Target, a PepSY domain-containing protein from Methylocystaceae: MPIATEQLEAIDATLATAAADQAAVSALRQVAPGLTAMRCDKADIQDETPFRTYENCDLFLIDARDHCVKITADPTIATGLVVAPKR

Starting nanobody: QVQLQESGGGLVQPGGSLRLSCAASGFTLGDYQMSWVRQAPGEGREWVSSIDASDGSTYYDDSVKGRFTIARDNVKNTLYLLMDSLKSDDTAVYYCTTMFIDEYGDYLSFVWGQGTQVTVSS

Modelled complex:
């Protein structure tokens, strides 16, 4: 299910000052209950371009619809959210 | 300990073939979606191919469709990438990788091998 504009706004507000920690993951689950939310170490995702960047964390979207987990920039096909520390 | 180790890379002429291997230890390879990813110098990582854990369905990037074949041998706990009709654009370090999600679904990590170099040059 595509990420709605309202959800994107809520995600932005949630992550604006968040660190890439479990509290951020929990908050994302509350504002975007139709999406999975996880955190990831910088080393695992360091070569990818974030979908959004914030003061203390980066947001990536993942597309896992076809069993091939991929980073995507397209919120209409994303199935999950990943927060990671800034570089 | 969970580890992936690639092998089988080398120097090959255009039109040639190679078979890459990825030995898994510390986990059962057939229980996870497995992927090949490659990285050419100065570029980001590019997904090449995946094989699904459940039904073994295979997926390929358009640039390698018809030329590359992903396969696994659950007895040897080994993933393969069979590469035919190699082109200079295929030159890269090739990695096998898988995704682990922790017990609670909170933490995503990827397991990467060390990579194996494939060089296609005339």
């Amino acid at each position: 299910m595509p990420i709605a504009t309202e959800q994107l706004e809520a995600i932005d507000a949630t992550l604006a000052t968040a660190a890439a920690d479990q509290a951020a993951v929990s908050a994302l689950r509350q504002v975007a209950p139709g999406l999975t939310a996880m955190r990831c170490d910088k080393a695992d995702i360091q070569d990818e371009t974030p979908f959004r960047t914030y003061e203390n964390c980066d947001l990536f979207l993942i597309d896992a619809r076809d069993h091939c987990v991929k980073i995507t920039a397209d919120p209409t096909i994303a199935t999950g959210l990943v927060v990671a520390p800034k570089r | 300990q969970v580890q992936l180790q690639e092998s089988g890379g080398g120097l090959v002429q255009p039109g040639g073939s190679l078979r890459l291997s990825c030995a898994a230890s510390g986990f059962t390879l057939g229980d996870y979606q497995m992927s090949w990813v490659r990285q050419a110098p100065g570029e980001g990582r590019e997904w090449v191919s995946s094989i699904d854990a459940s039904d073994g369905s295979t997926y390929y990037d358009d640039s390698v469709k018809g030329r590359f074949t992903i396969a696994r041998d659950n007895v040897k706990n080994t993933l393969y990438l069979l590469m035919d009709s190699l082109k200079s654009d295929d030159t890269a370090v090739y990695y096998c990788t898988t995704m682990f999600i922790d017990e609670y679904g909170d933490y995503l990590s990827f397991v990467w091998g060390q990579g194996t170099q494939v060089t296609v040059s005339s």

The site on the target spans helix residues Q22, V25, R29, D44 and I45, strand residues A37 to R39, I62 and V82, and loop residues C40, D41, D47, E48 and D66 to I71. Numbering runs sequentially along each chain and follows no antibody scheme. All structures and outcomes here are computed, not measured. Each candidate is made from, and compared with, the best design so far, called the parent sequence.

Problem. The starting nanobody has no reliable pose, so its CDR3 residue M99 has no assignable contacts. What does M to Y at position 99 do?

Solution. Predicted affinity rises sharply, and this candidate becomes the parent sequence. Y99 rests against target V69, where its broad, rigid ring probably anchors better than flexible methionine.

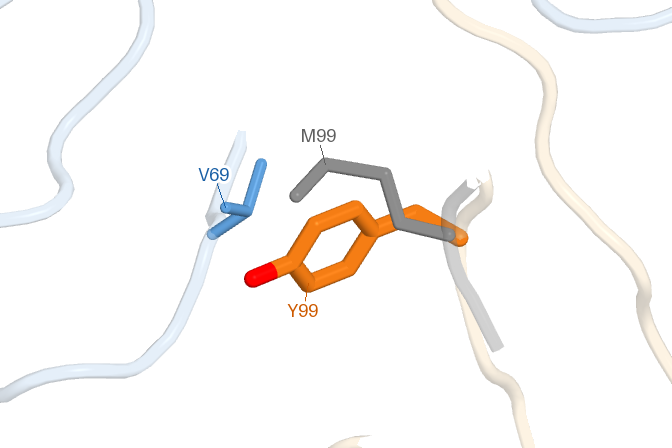
M to Y at position 99 beside target V69, with the old side chain gray, the new one orange and target residues blue. Only one of the repeated predictions is pictured each time, with dashes for its possible hydrogen bonds; the discussion ignores those that don't recur across predictions.

Problem. In CDR1, L29 makes no consistent contact with the target. How does L to I at position 29 fare?

Solution. It scores about level with the parent sequence, which is kept. Isoleucine finds no lasting partner either, which likely explains the indifference.

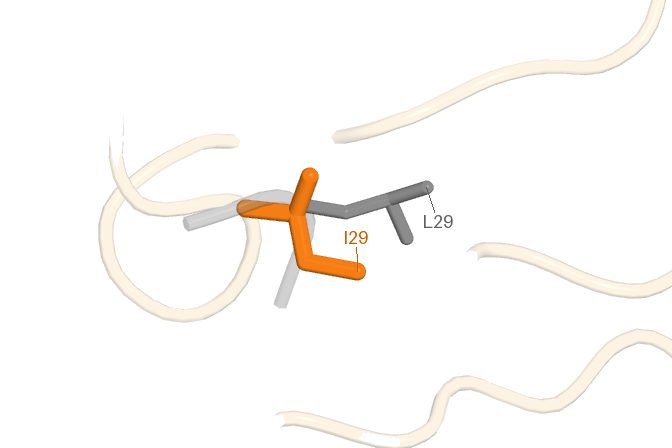
L to I at position 29, with no target residue near enough to draw.

Problem. CDR3 residue L108 lies against target M38, and its backbone hydrogen-bonds to that of target R39. What follows from L to E at position 108?

Solution. The calculation strongly disfavors it. No dependable pose remains, plausibly because a carboxylate is costly to bury on a nonpolar surface.

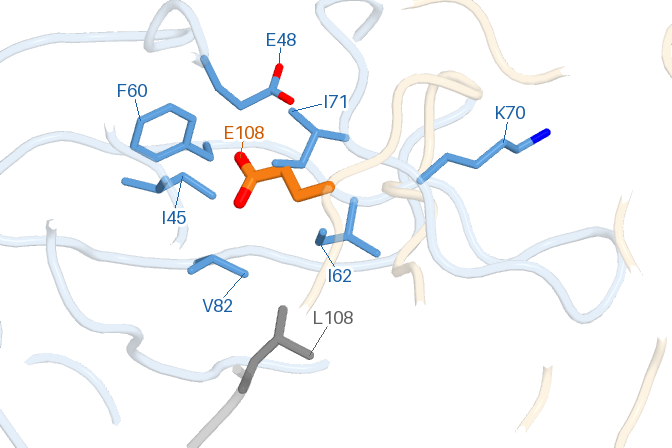
L to E at position 108, overlaid on the parent pose near target I45, E48, I62, I71 and V82.

Problem. Binder I101 and L108 both touch target M38. What if I to M at position 101 accompanies L to Q at position 108?

Solution. This candidate is a much poorer predicted binder and cannot be placed with confidence. Packing around target M38 may be disrupted, though this pair alone cannot show which substitution is responsible.

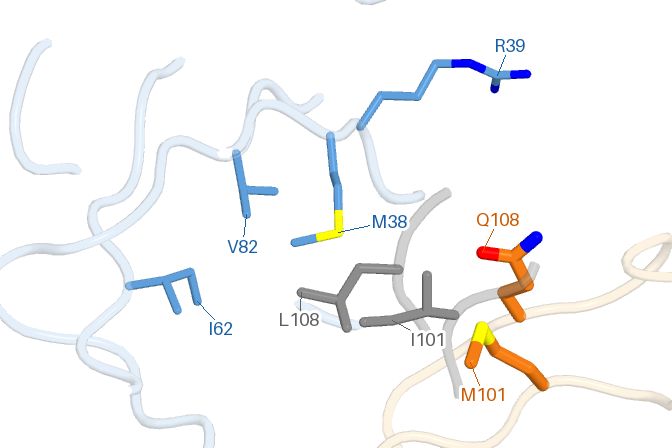
I to M at position 101 and L to Q at position 108, overlaid on the parent pose near target M38, R39, I62 and V82.

Problem. With binder I101 against target M38, what does I to F at position 101 do?

Solution. Predicted affinity falls. F101 still reaches target M38, so the contacts do not explain the drop; the ring may simply fit less neatly.

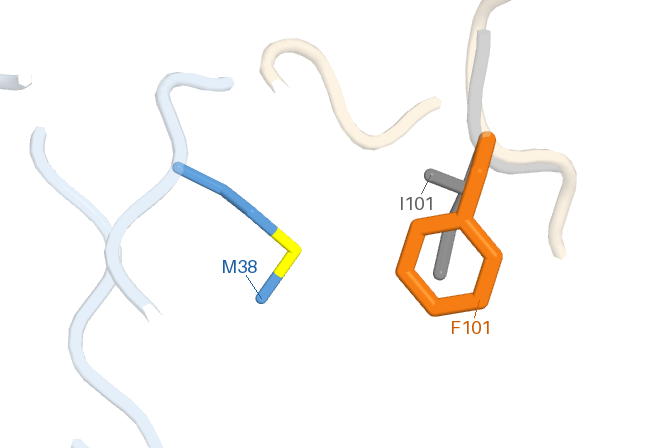
I to F at position 101 beside target M38.

Problem. Binder L108 meets target M38 and R39. What happens with L to Q at position 108 alone?

Solution. It scores far below the parent sequence, with no reliable pose. This substitution is enough to account for the earlier pair's result. Since glutamine is neutral, the trouble here seems to be polarity and not just charge.

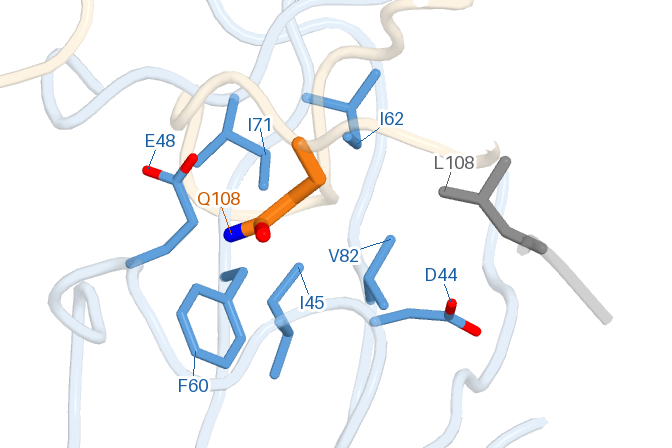
L to Q at position 108, overlaid on the parent pose near target I45, I62, I71 and V82.

Problem. Binder Y99 leans on target V69. How does Y to D at position 99 compare?

Solution. Predicted affinity falls steeply, and the pose becomes uncertain. Short, charged aspartate presumably cannot cover valine as the ring does.

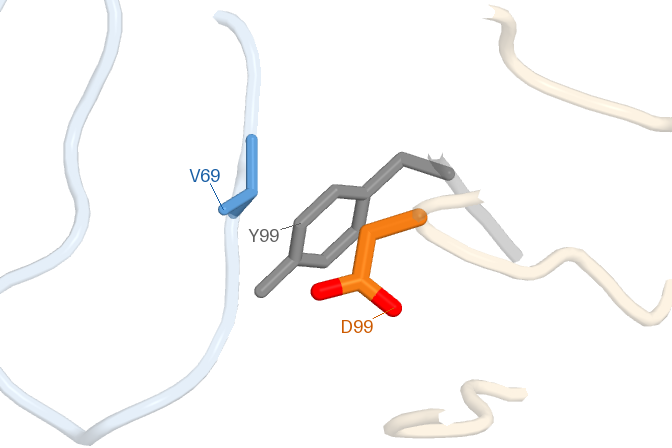
Y to D at position 99, overlaid on the parent pose beside target V69.

Problem. L to R at position 108 puts a positive charge where leucine touches target M38. What is the result?

Solution. The candidate is heavily disfavored by the calculation and has no settled pose. Acidic, neutral polar and basic replacements now agree, suggesting that this position needs a hydrophobic side chain.

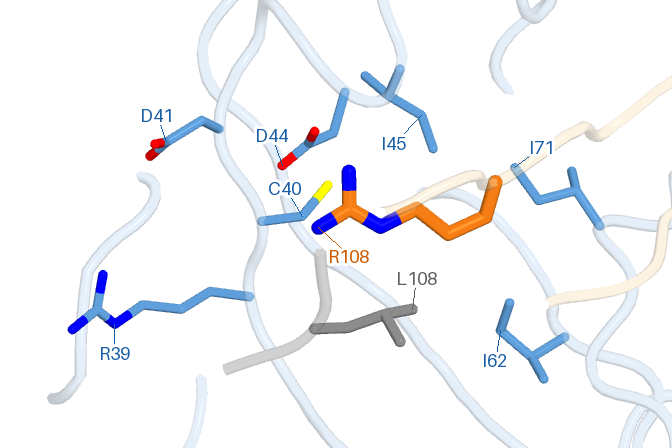
L to R at position 108, overlaid on the parent pose near target R39, D41, D44, I45 and I62.

Problem. Binder I101 contacts target M38, while S109 in CDR3 only grazes target D44. What comes of I to Y at position 101 with S to N at position 109?

Solution. The pair scores below the parent sequence. Y101 stays on target M38, and N109 gains a hydrogen bond to target D44. The phenylalanine result hints that the ring is the liability, but neither substitution is isolated.

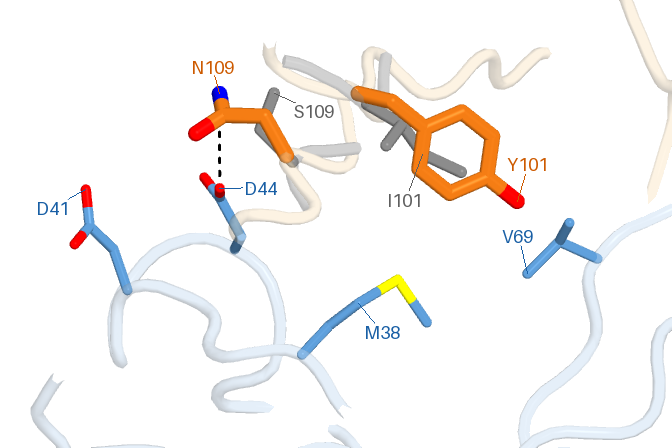
I to Y at position 101 and S to N at position 109, with target M38, D41, D44 and V69.

Problem. In CDR2, S50 sits against target C68. What does S to R at position 50 do?

Solution. It gives a far poorer predicted binder with no trustworthy pose. Arginine is probably too large for the space serine occupies.

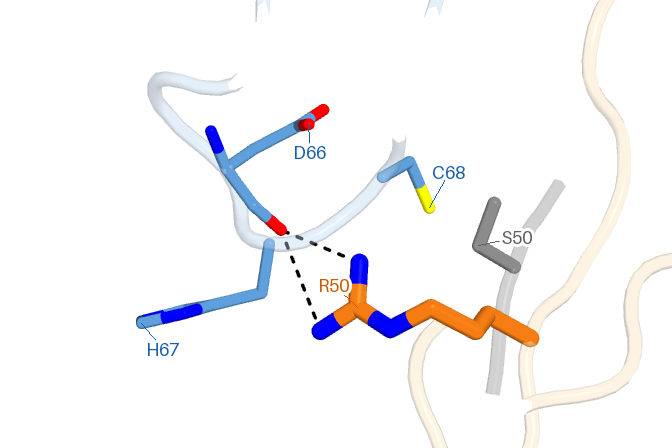
S to R at position 50 near target D66, H67 and C68.

Problem. CDR2 residue D52 brushes target H67, and binder S109 brushes target D44. How does D to I at position 52 fare with S to R at position 109?

Solution. Predicted affinity rises, and both substitutions enter the parent sequence. I52 packs against target C68, while R109 makes only glancing contact with target D44. Elsewhere, binder R45 reaches target E48, and binder Y59 meets target D66 and hydrogen-bonds to its backbone. Nonpolar packing and a better charge match to this acidic region may both help, but their shares cannot be separated.

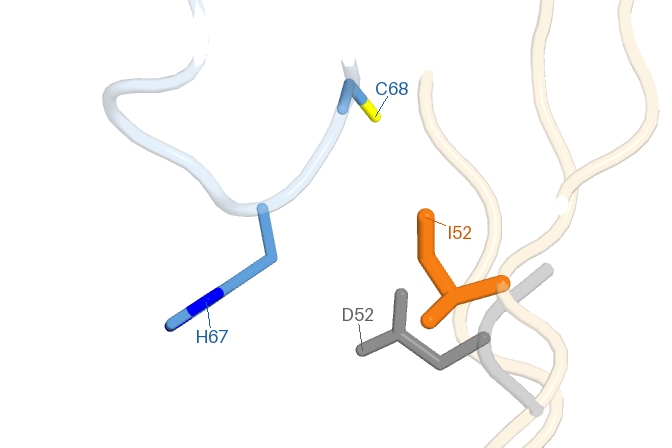
D to I at position 52 beside target H67 and C68.

Problem. The backbone of G105 in CDR3 hydrogen-bonds to target R29. What follows from G to V at position 105?

Solution. The calculation disfavors it. The backbone bond switches to target R39, binder D106 trades packing on target Q22 for V25, and binder Y59 loses target D66. Glycine may permit a loop shape that valine resists.

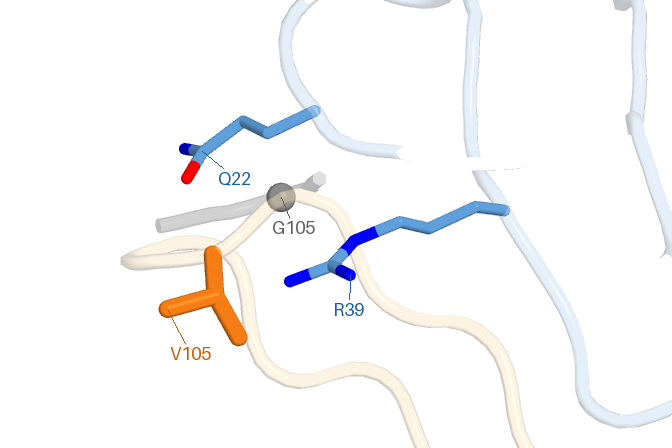
G to V at position 105 near target Q22 and R39, with the old binder overlaid on the new pose.

Problem. CDR3 residue F110 nestles among target C40, D44, I45 and I71, with a backbone hydrogen bond to D44. What about F to M at position 110?

Solution. This is a poorer predicted binder. M110 keeps only its contacts with target D44, and the pose shifts: binder D31 and Y32 reach target C68, while binder Q33 loses it. Methionine apparently fills this nonpolar hollow less well than the ring.

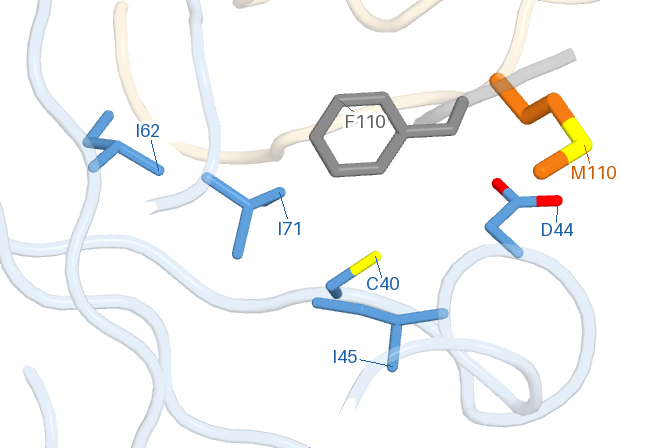
F to M at position 110 among target C40, D44, I45, I62 and I71.

Problem. In CDR1, Q33 touches target C68 and V69 and hydrogen-bonds to the V69 backbone. What does Q to N at position 33 do?

Solution. It scores above the parent sequence and replaces it. N33 stays on target C68 and bonds to the backbone of target H67. Binder Y99 now bonds to the target V69 backbone and touches C68, and binder F110 reaches V69, although binder Y59 loses its bond to target D66 and its contact with C68. The shorter amide seems to make room for Y99.

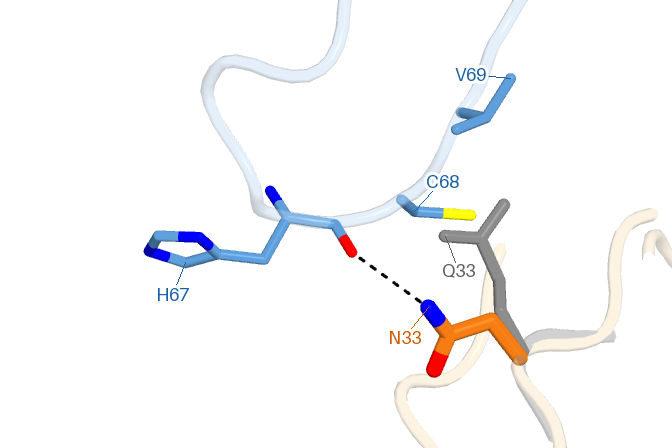
Q to N at position 33 beside target H67, C68 and V69.

Problem. Binder Y99 engages target C68 and V69, and binder R109 now forms a salt bridge with target D44. What results from Y to M at position 99 with R to N at position 109?

Solution. Predicted affinity falls a long way, leaving no convincing pose. Losing tyrosine is a likely cause, given the starting design's behavior, but losing the salt bridge may contribute.

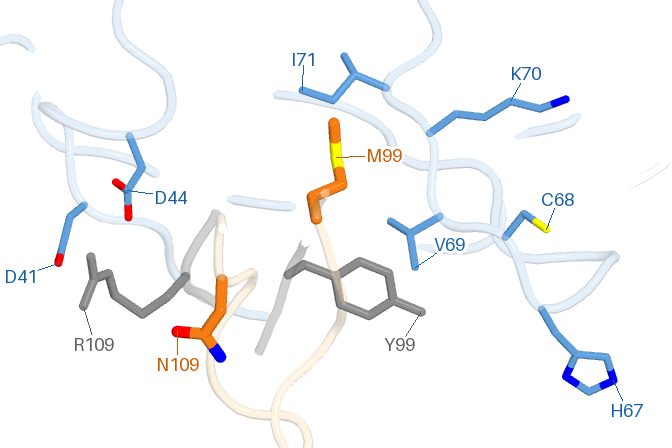
Y to M at position 99 and R to N at position 109, near target D41, D44, C68 and V69.

Problem. Binder N33 touches target C68 and bonds to the backbone of target H67. How does N to M at position 33 compare?

Solution. It scores far below the parent sequence. M33 still touches target C68 but makes no hydrogen bond, and binder Y99 loses target C68 and its bond to V69. As with glutamine, a longer side chain may crowd the tyrosine.

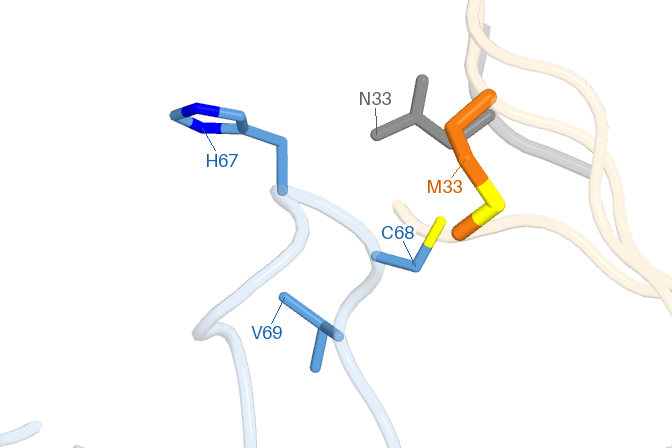
N to M at position 33 beside target H67, C68 and V69.

The best design of the series carries N33, I52, Y99 and R109, scores far above the start, and has a confidently predicted interface: QVQLQESGGGLVQPGGSLRLSCAASGFTLGDYNMSWVRQAPGEGREWVSSIIASDGSTYYDDSVKGRFTIARDNVKNTLYLLMDSLKSDDTAVYYCTTYFIDEYGDYLRFVWGQGTQVTVSS

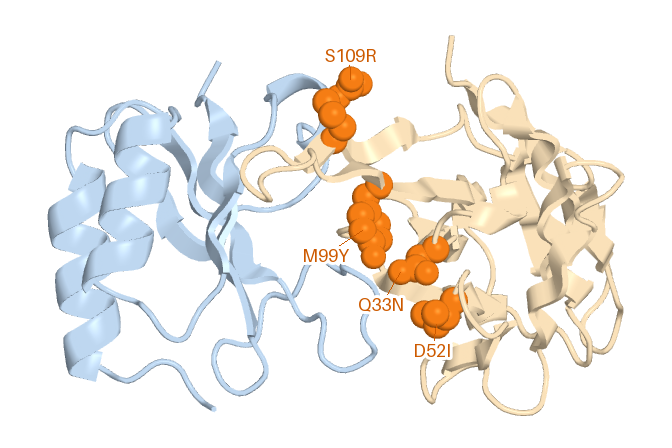
The whole final complex, with the target pale blue, the binder pale orange and side chains that differ from the start as orange spheres.

The predictions favor a binder that covers both the target's H67 to V69 loop and the surface around M38. At the loop, they favor tyrosine at binder position 99, a short hydrogen-bonding amide at 33, and serine over bulky arginine at 50. Isoleucine at 52 and arginine at 109 are favored as a pair, facing target C68 and D44. CDR3 carries much of the rest: isoleucine at 101 and leucine at 108 on target M38, phenylalanine at 110 against target C40, V69 and I71, and glycine at 105. In the model, binder D106 and framework R45 also form salt bridges with target R29 and D47, though neither is varied. The calculation most strongly disfavors polar or charged residues at 108, methionine or aspartate at 99, arginine at 50 and methionine at 33. Phenylalanine at 101, valine at 105 and methionine at 110 carry smaller but clear predicted costs.